Design review of a nanobody against a Hypocreales amine oxidase

The starting design is a 118-residue nanobody that sits against a helix and neighboring loops of an amine oxidase from Hypocreales. All structures and binding effects described here are computed predictions, not experimental findings.

Target sequence: MAFRTLSSRVIASSVLAALAAGGTYGFLVHRRISATDASKITIFDTTPDSFQQSLSVSEIVNARKHQQVEDSRFITLEIPPQHQHITDEVLLARFAKGYFGGLVLSPERILLKAIGLNLTKFTTIENQATVARFWSTKDLSDHKLPPLHSVLYGVFQVLDIKLPQKNDTKSQQGSTESYIDFGFGRDQRQFVGVHRFSVVRPNDRPPTGQRTVQIHRQSMTCNPTVNRPVGPGFLYHFHNIYAQLLFREAVAEVSVALNQVPEGV

Starting design: QLQLVESGGGLVQAGGSLRLSCTASGSTIIMGWFRQGPGKEREFVASINVDDGDTYYADSVKGRFTISRDNAKNTLYLQMNSLKSEDTAVYYCAAATDGYTPIGNYHWGKGTRVTVSS

In silico complex, binder last:
């Protein structure tokens, strides 16, 4: 039977709806990331030794020291006077919320939630059918990081957290770094990685002007079982573009927090 | 390149059964089924983790549908029992490949049509 004319109308309507949805999504993403000036982001294709020697990288995901692809980026933000007491945890929680809860990640997040299974597994993490699992952006707190070893969307597992302790500030260390590490992939397969989100406060207090904080994203990927490159070169370019979009949206979320009136003031 | 080929769709009376198959051309870490009914958005049906065999089902199909996989044949199955008219849809095989990153490595088949007559 000639079903082609009806099929052509259904196909055409579906294509128009897809184009409208894609255009709307692109517009909303553009609006979100435009809040973060890309010219203020410093990008490197390497990562610091402190990340490379971390528990997450050196012991969990790349213990065999295979070839890896690295990138890092950071931005310096001014902390407005009304937020001079903002904690590193709040900054990281807002960054993580923008990164994992934003529009840029939303197509992937929707698919991962619909699948509903854990894609990530590291055999060095003992346990756990009992780790906390978060599947909704409503589970991303404005002021608390997800707990150690919890898993976002079946993919992003918290490998490590470092936050300031009260007594550590009295040890007179230089600039301090707080971080959360999210691991992804399967250490018995051919792709793993780590995203570190960190905040660094300069040790020097300016005699005038506002205090600042640096927000970093540090990342590596590798093949944990075979020492070879992790994928085709053209995917590296797409990955860098995607990482920049995610970073800009995450910074935009932090900026929103820094522009809000503090609760109870 | 990963290719997913579905088969097993057709016409069946309410209360009947069908088994869908999906053969993958390469290695996968998770496989699953989605469906799109007339005038509806595509919805999740079931999935299976290739490494540990863990399964997950949409509430609407629990107890009636069973997902399984033959590792030797690299083939995913969906056994659909006690079919209802609301199960009428195009059923899509989906898979994720190793190398997953936030940018995603998800693949879709072309779909197989299931029609449940009342």
């Amino acid at each position: 039977m000639a079903f082609r004319t009806l099929s052509s109308r259904v196909i055409a309507s579906s294509v128009l709806a897809a184009l409208a949805a894609g255009g709307t999504y692109g517009f909303l993403v553009h609006r979100r990331i435009s809040a973060t000036d890309a010219s203020k982001i410093t990008i490197f294709d390497t990562t610091p030794d402190s990340f490379q020697q971390s528990l997450s990288v050196s012991e969990i995901v790349n213990a065999r020291k295979h070839q890896q692809v690295e990138d890092s980026r950071f931005i310096t933000l001014e902390i407005p006077p009304q937020h001079q007491h903002i904690t590193d945890e709040v900054l990281l929680a807002r960054f993580a919320k923008g990164y994992f809860g934003g529009l840029v990640l939303s197509p992937e997040r929707i698919l991962l939630k619909a699948i509903g299974l854990n894609l990530t597994k590291f055999t060095t993490i003992e346990n756990q059918a009992t780790v906390a699992r978060f599947w909704s952006t409503k589970d991303l707190s404005d002021h608390k990081l997800p707990p150690l070893h919890s898993v976002l969307y079946g993919v992003f597992q918290v490998l490590d957290i470092k936050l300031p302790q009260k007594n550590d500030t009295k040890s007179q260390q230089g600039s301090t770094e707080s971080y959360i590490d999210f691991g992804f992939g399967r250490d018995q397969r051919q792709f793993v990685g780590v995203h570190r989100f960190s905040v660094v406060r300069p040790n020097d207090r300016p005699p005038t002007g506002q205090r600042t904080v640096q927000i970093h994203r540090q990342s590596m990927t590798c093949n944990p079982t075979v020492n070879r490159p992790v994928g085709p070169g053209f995917l590296y370019h797409f990955h860098n573009i995607y990482a920049q979009l995610l970073f800009r949206e995450a910074v935009a979320e932090v900026s929103v927090a820094l522009n809000q009136v503090p609760e109870g003031v | 390149q990963l290719q997913l080929v579905e088969s097993g769709g057709g016409l069946v009376q309410a209360g009947g059964s069908l088994r869908l198959s999906c053969t993958a051309s390469g290695s996968t870490i998770i496989m699953g089924w989605f469906r799109q009914g007339p005038g509806k958005e595509r919805e999740f049906v079931a999935s299976i983790n290739v490494d540990d065999g863990d399964t997950y089902y949409a509430d609407s199909v629990k107890g009636r549908f069973t997902i399984s996989r033959d590792n030797a044949k690299n083939t995913l199955y969906l056994q659909m029992n006690s079919l209802k008219s609301e199960d009428t849809a195009v059923y899509y095989c989906a898979a994720a490949t190793d190398g997953y990153t936030p940018i995603g490595n998800y693949h879709w088949g072309k779909g197989t049509r299931v029609t449940v007559s009342s």

Numbering is sequential along each chain and follows no antibody scheme. The binder's Ile30, Phe44, Tyr56 and Tyr106 cover a hydrophobic stretch of the target between Leu111 and Leu119. Binder Ser47 and Asn49 hydrogen-bond to the target backbone at Ile115 and Asn118, respectively. Binder Asp51 forms salt bridges with target Arg186 and Arg189, while binder Ser27 and Asp98 also meet that second arginine. Each trial modifies the working design, the best one so far.

In trial 1, Tyr100→Phe leaves predicted binding essentially unchanged. The tyrosine only grazes target Phe184 and Phe191, whereas phenylalanine settles against Phe191, Val230 and Leu235. The added hydrophobic contact brings no clear benefit, and tyrosine stays.

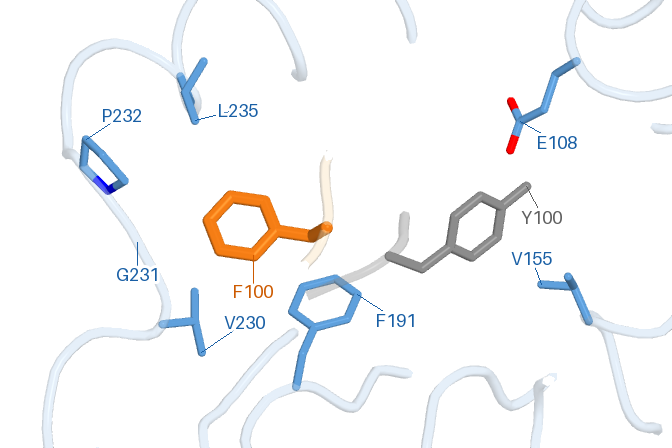
Tyr100→Phe near target Phe191, Val230 and Leu235, with the old side chain gray, the new one orange and target residues blue. Each close-up shows one of several predicted models, with close polar atoms joined by dashes; the text counts only contacts that most of the models share.

Trial 2, Gly99→Tyr, scores below the working design. Glycine lies at the edge of target Phe191, and the variant cannot be placed reliably. The aromatic ring may fit poorly among these target loops.

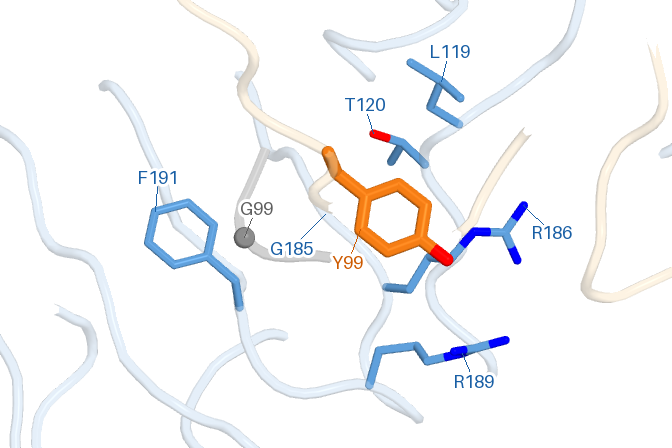
Gly99→Tyr laid onto the earlier pose, near target Leu119, Gly185 and Phe191.

With Tyr56→Phe in trial 3, predicted affinity stays about level. The ring loses steady contact with target Gly116 and Leu117, while binder Tyr100 picks up target Val230, perhaps compensating. The replacement is not kept.

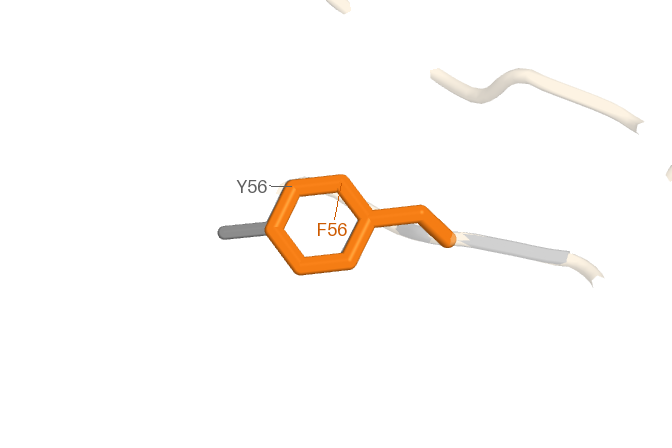
Tyr56→Phe, with the old binder laid onto the new pose.

Trial 4 pairs Ile103→Leu with Gly104→Arg, and predicted binding is reduced. Ile103 originally brushes target Glu108, and Gly104 has no steady partner. The variant's pose is uncertain, and neither replacement can be blamed alone.

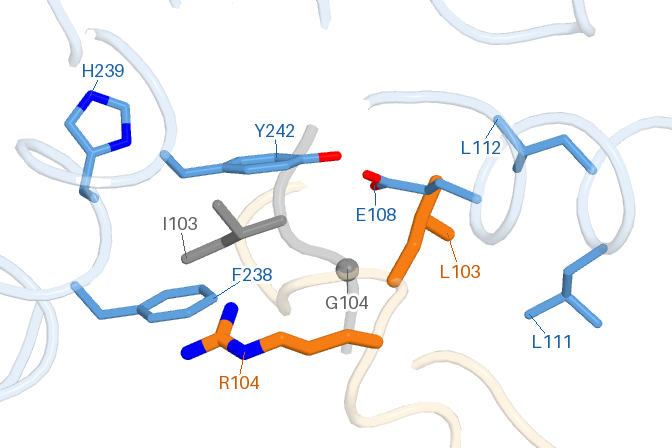
Ile103→Leu and Gly104→Arg laid onto the earlier pose, near target Glu108, Leu111 and Phe238.

Together, Tyr56→Leu and Gly99→Lys in trial 5 are predicted to destabilize the complex. The ring that lies on target Gly116 and Leu117 is removed, and a charge enters near target Phe191. No dependable pose emerges, and either change could be responsible.

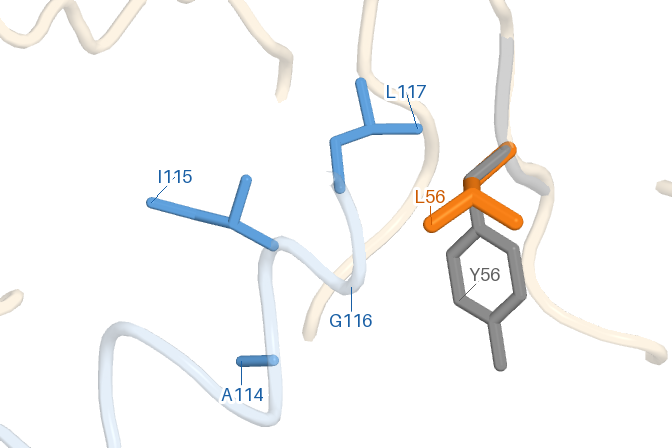
Tyr56→Leu laid onto the earlier pose, near target Ile115, Gly116 and Leu117.

Trial 6 makes Ile103→Gly, and predicted affinity decreases. Isoleucine's faint contact with target Glu108 hardly explains this. The variant has no well-defined placement, possibly because glycine loosens the binder's loop.

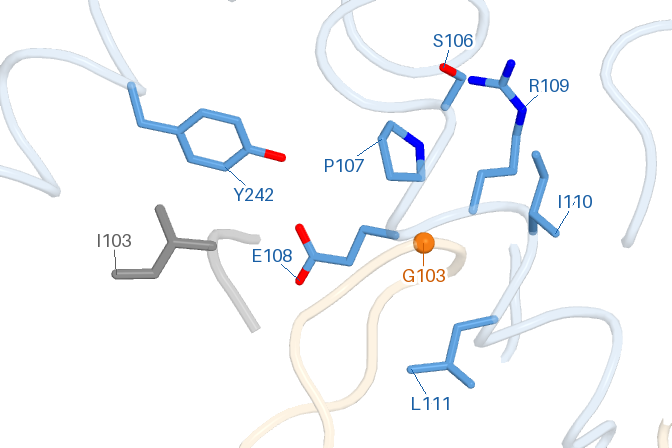
Ile103→Gly laid onto the earlier pose, near target Pro107, Glu108 and Leu111.

Trial 7, Ile48→Val with Thr101→Tyr, scores level with the working design. Position 48 remains on the fringe of target Leu117. Where threonine skims target Phe191, tyrosine packs against Leu235, Phe238 and His239 and hydrogen-bonds to the target backbone there. A broader interface does not ensure a better prediction, and neither replacement is retained.

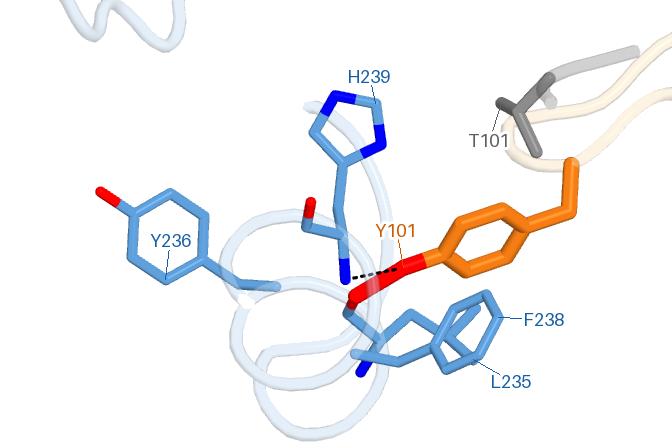
Thr101→Tyr near target Leu235, Phe238 and His239, with the old binder laid onto the new pose.

Trial 8 tests Gly99→Lys alone, and predicted binding is reduced. Glycine's light contact with target Phe191 gives way to an unresolved pose. Lysine is thus unfavorable even with binder Tyr56 intact, perhaps because its charge suits these partly hydrophobic surroundings poorly.

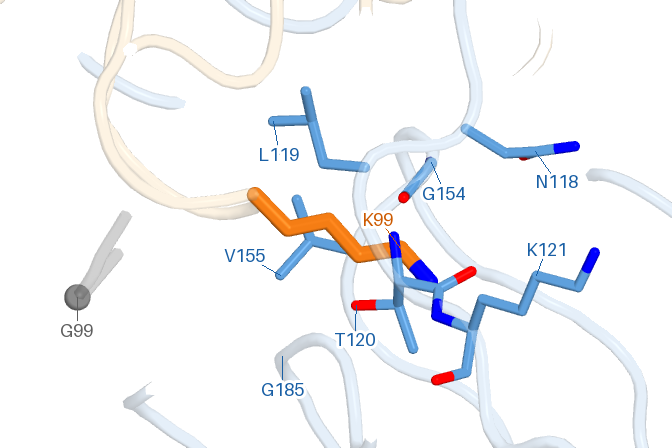
Gly99→Lys laid onto the earlier pose, near target Leu119, Lys121 and Val155.

After Pro102→Ser in trial 9, predicted binding is about unchanged. Both residues only just reach target Glu108. Binder Phe34 and Tyr106 gain contact with target Ile115 and Leu119, respectively, to no clear effect. The starting sequence remains the working design.

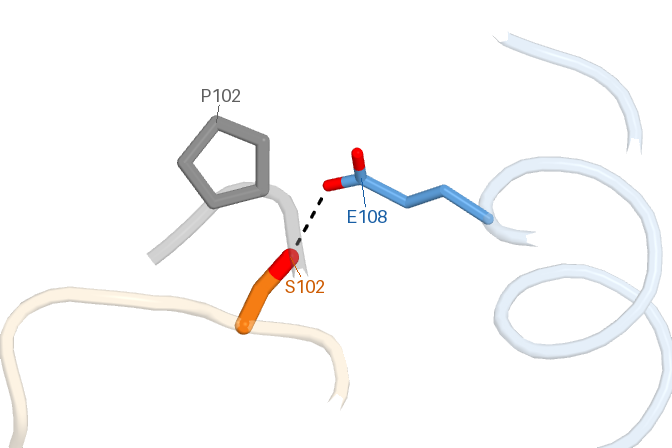
Pro102→Ser beside target Glu108, with the old binder laid onto the new pose.

Trial 10 combines Ile29→Leu and Thr101→Ser, and predicted affinity increases sharply. Leucine rests against target Leu119, Arg186 and Arg189, which isoleucine only grazes. Serine trades a marginal contact with target Phe191 for a hydrogen bond to Glu108. Binder Asp52 also gains a salt bridge to target Arg186, and binder Tyr56 meets target Ile115. Better shape fit and new polar contacts may both contribute, but their effects are not separated. Both replacements enter the working design.

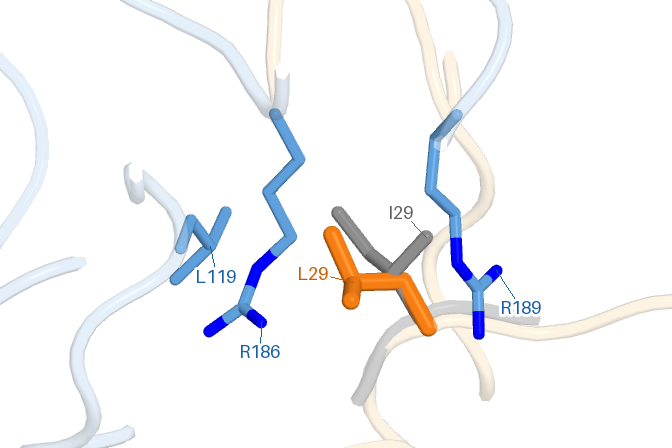
Ile29→Leu beside target Leu119, Arg186 and Arg189.

Asp54→Glu, in trial 11, scores far below this working design. Aspartate lightly touches target Leu117, while glutamate finds no steady partner. The newly gained contacts of binder Asp52 and Tyr56 disappear, suggesting that the longer side chain disturbs its neighbors despite keeping the charge.

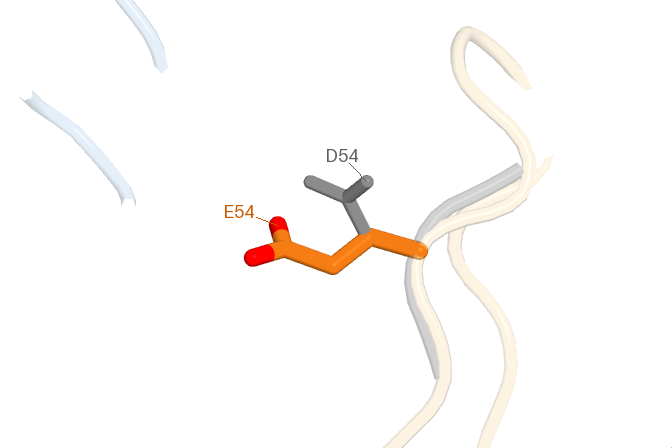
Asp54→Glu, with the old binder laid onto the new pose.

In trial 12, Asp98→Gln is predicted to destabilize the complex greatly. Aspartate lies against target Arg189 and hydrogen-bonds to the Gln190 backbone; glutamine does neither. The pose shifts, parting binder Thr28, Leu29 and Phe44 from target Arg189, Leu119 and Ala114, respectively. New contacts, including a salt bridge from binder Asp54 to target Lys121, apparently cannot compensate.

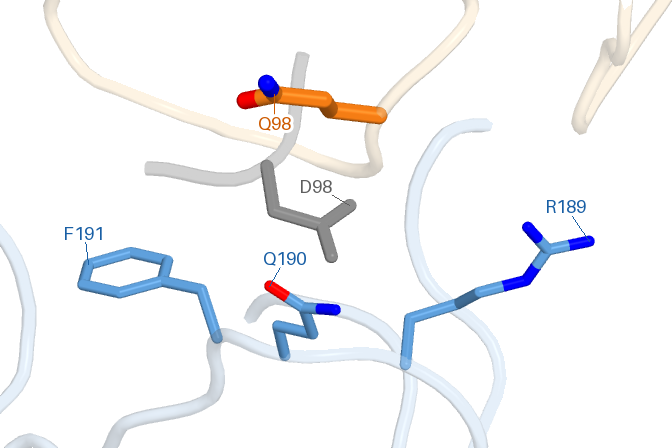
Asp98→Gln beside target Arg189, Gln190 and Phe191.

Trial 13 introduces Pro102→Phe and Ile103→Lys, and predicted binding is much reduced. In the working design, proline now contacts target Leu112, and isoleucine contacts target Pro107 and Glu108. The variant cannot be positioned with confidence. Lost packing or lost loop rigidity could be the cause.

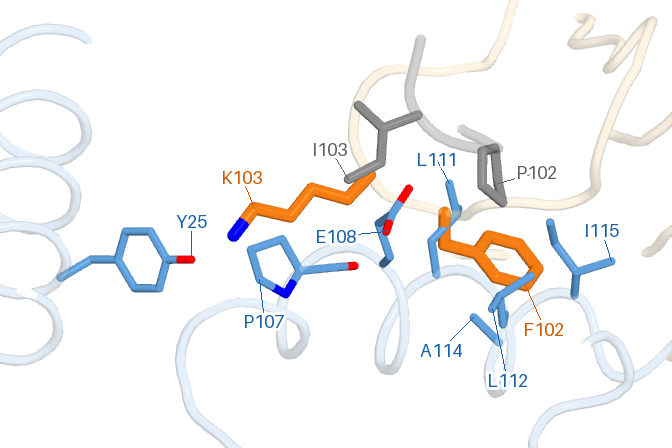
Pro102→Phe and Ile103→Lys laid onto the earlier pose, near target Pro107, Glu108 and Leu112.

With Gly99→Ile in trial 14, predicted binding is greatly improved. Where glycine merely skims target Phe191, isoleucine nestles against Leu119 and Gly185. Nearby packing rearranges: binder Ile30 and Ser47 gain contact with target Ile115, while target Leu117 exchanges binder Ile30 and Tyr56 for Ser47, and binder Leu29 leaves target Leu119. A compact, branched hydrophobic group seems to fill space that suits neither tyrosine nor lysine. The replacement is carried forward.

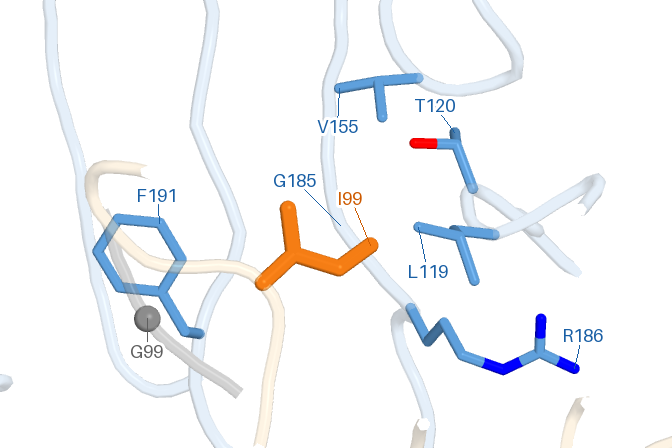
Gly99→Ile among target Leu119, Val155, Gly185 and Phe191.

Trial 15, Ser27→Tyr with Ile99→Tyr, scores far below the working design. Serine has only slight contact with target Arg189, whereas isoleucine supplies packing against target Leu119 and Gly185. The variant has no reliable pose. Poor ring fit at position 99 would agree with trial 2, although position 27 may contribute.

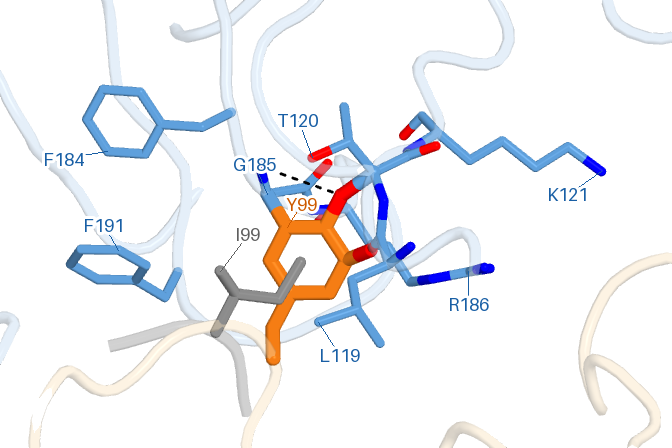
Ile99→Tyr near target Leu119, Gly185 and Phe191.

Trial 16 makes Ser47→Leu, and predicted affinity decreases steeply. Serine hydrogen-bonds to the backbone of target Ile115 and fits against that residue and Leu117. The variant's placement is uncertain, but leucine lacks the hydroxyl for this bond and probably crowds the site. Serine stays.

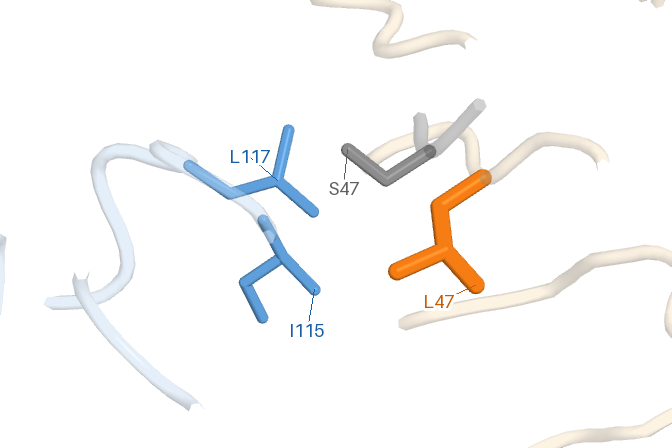
Ser47→Leu beside target Ile115 and Leu117.

The best design overall carries Ile29→Leu, Gly99→Ile and Thr101→Ser. It scores far above the start, and its interface is predicted with confidence.

Final design: QLQLVESGGGLVQAGGSLRLSCTASGSTLIMGWFRQGPGKEREFVASINVDDGDTYYADSVKGRFTISRDNAKNTLYLQMNSLKSEDTAVYYCAAATDIYSPIGNYHWGKGTRVTVSS

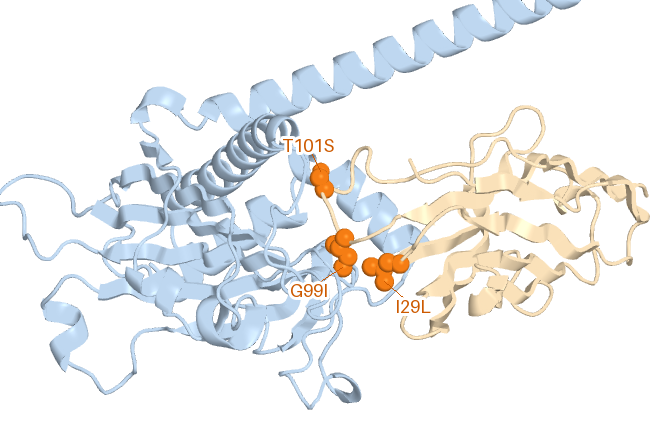
The final complex, with the target pale blue, the binder pale orange and side chains that differ from the start as orange spheres.

The predictions favor hydrophobic coverage of the target from Leu111 to Leu119, supplied by binder Ile30, Phe44, Tyr56, Ile99 and Tyr106, with a compact aliphatic side chain at 99 as the clearest single gain. Small polar side chains at binder positions 47 and 49 provide hydrogen bonds to the target backbone. Around target Arg186 and Arg189, the favored arrangement uses the binder's acidic Asp51 and Asp52, aliphatic Leu29 and the Thr28 backbone. Binder Leu29 and Ser101 are supported only as a pair, and the serine's hydrogen bond is not among the final contacts.

On the binder, the predictions disfavor tyrosine or lysine at 99, leucine at 47, glycine at 103, glutamate at 54 and glutamine at 98. Added contact around target Leu235 brings no clear predicted gain, so a close fit at the existing hydrophobic patch and arginine pair appears more valuable than a larger footprint.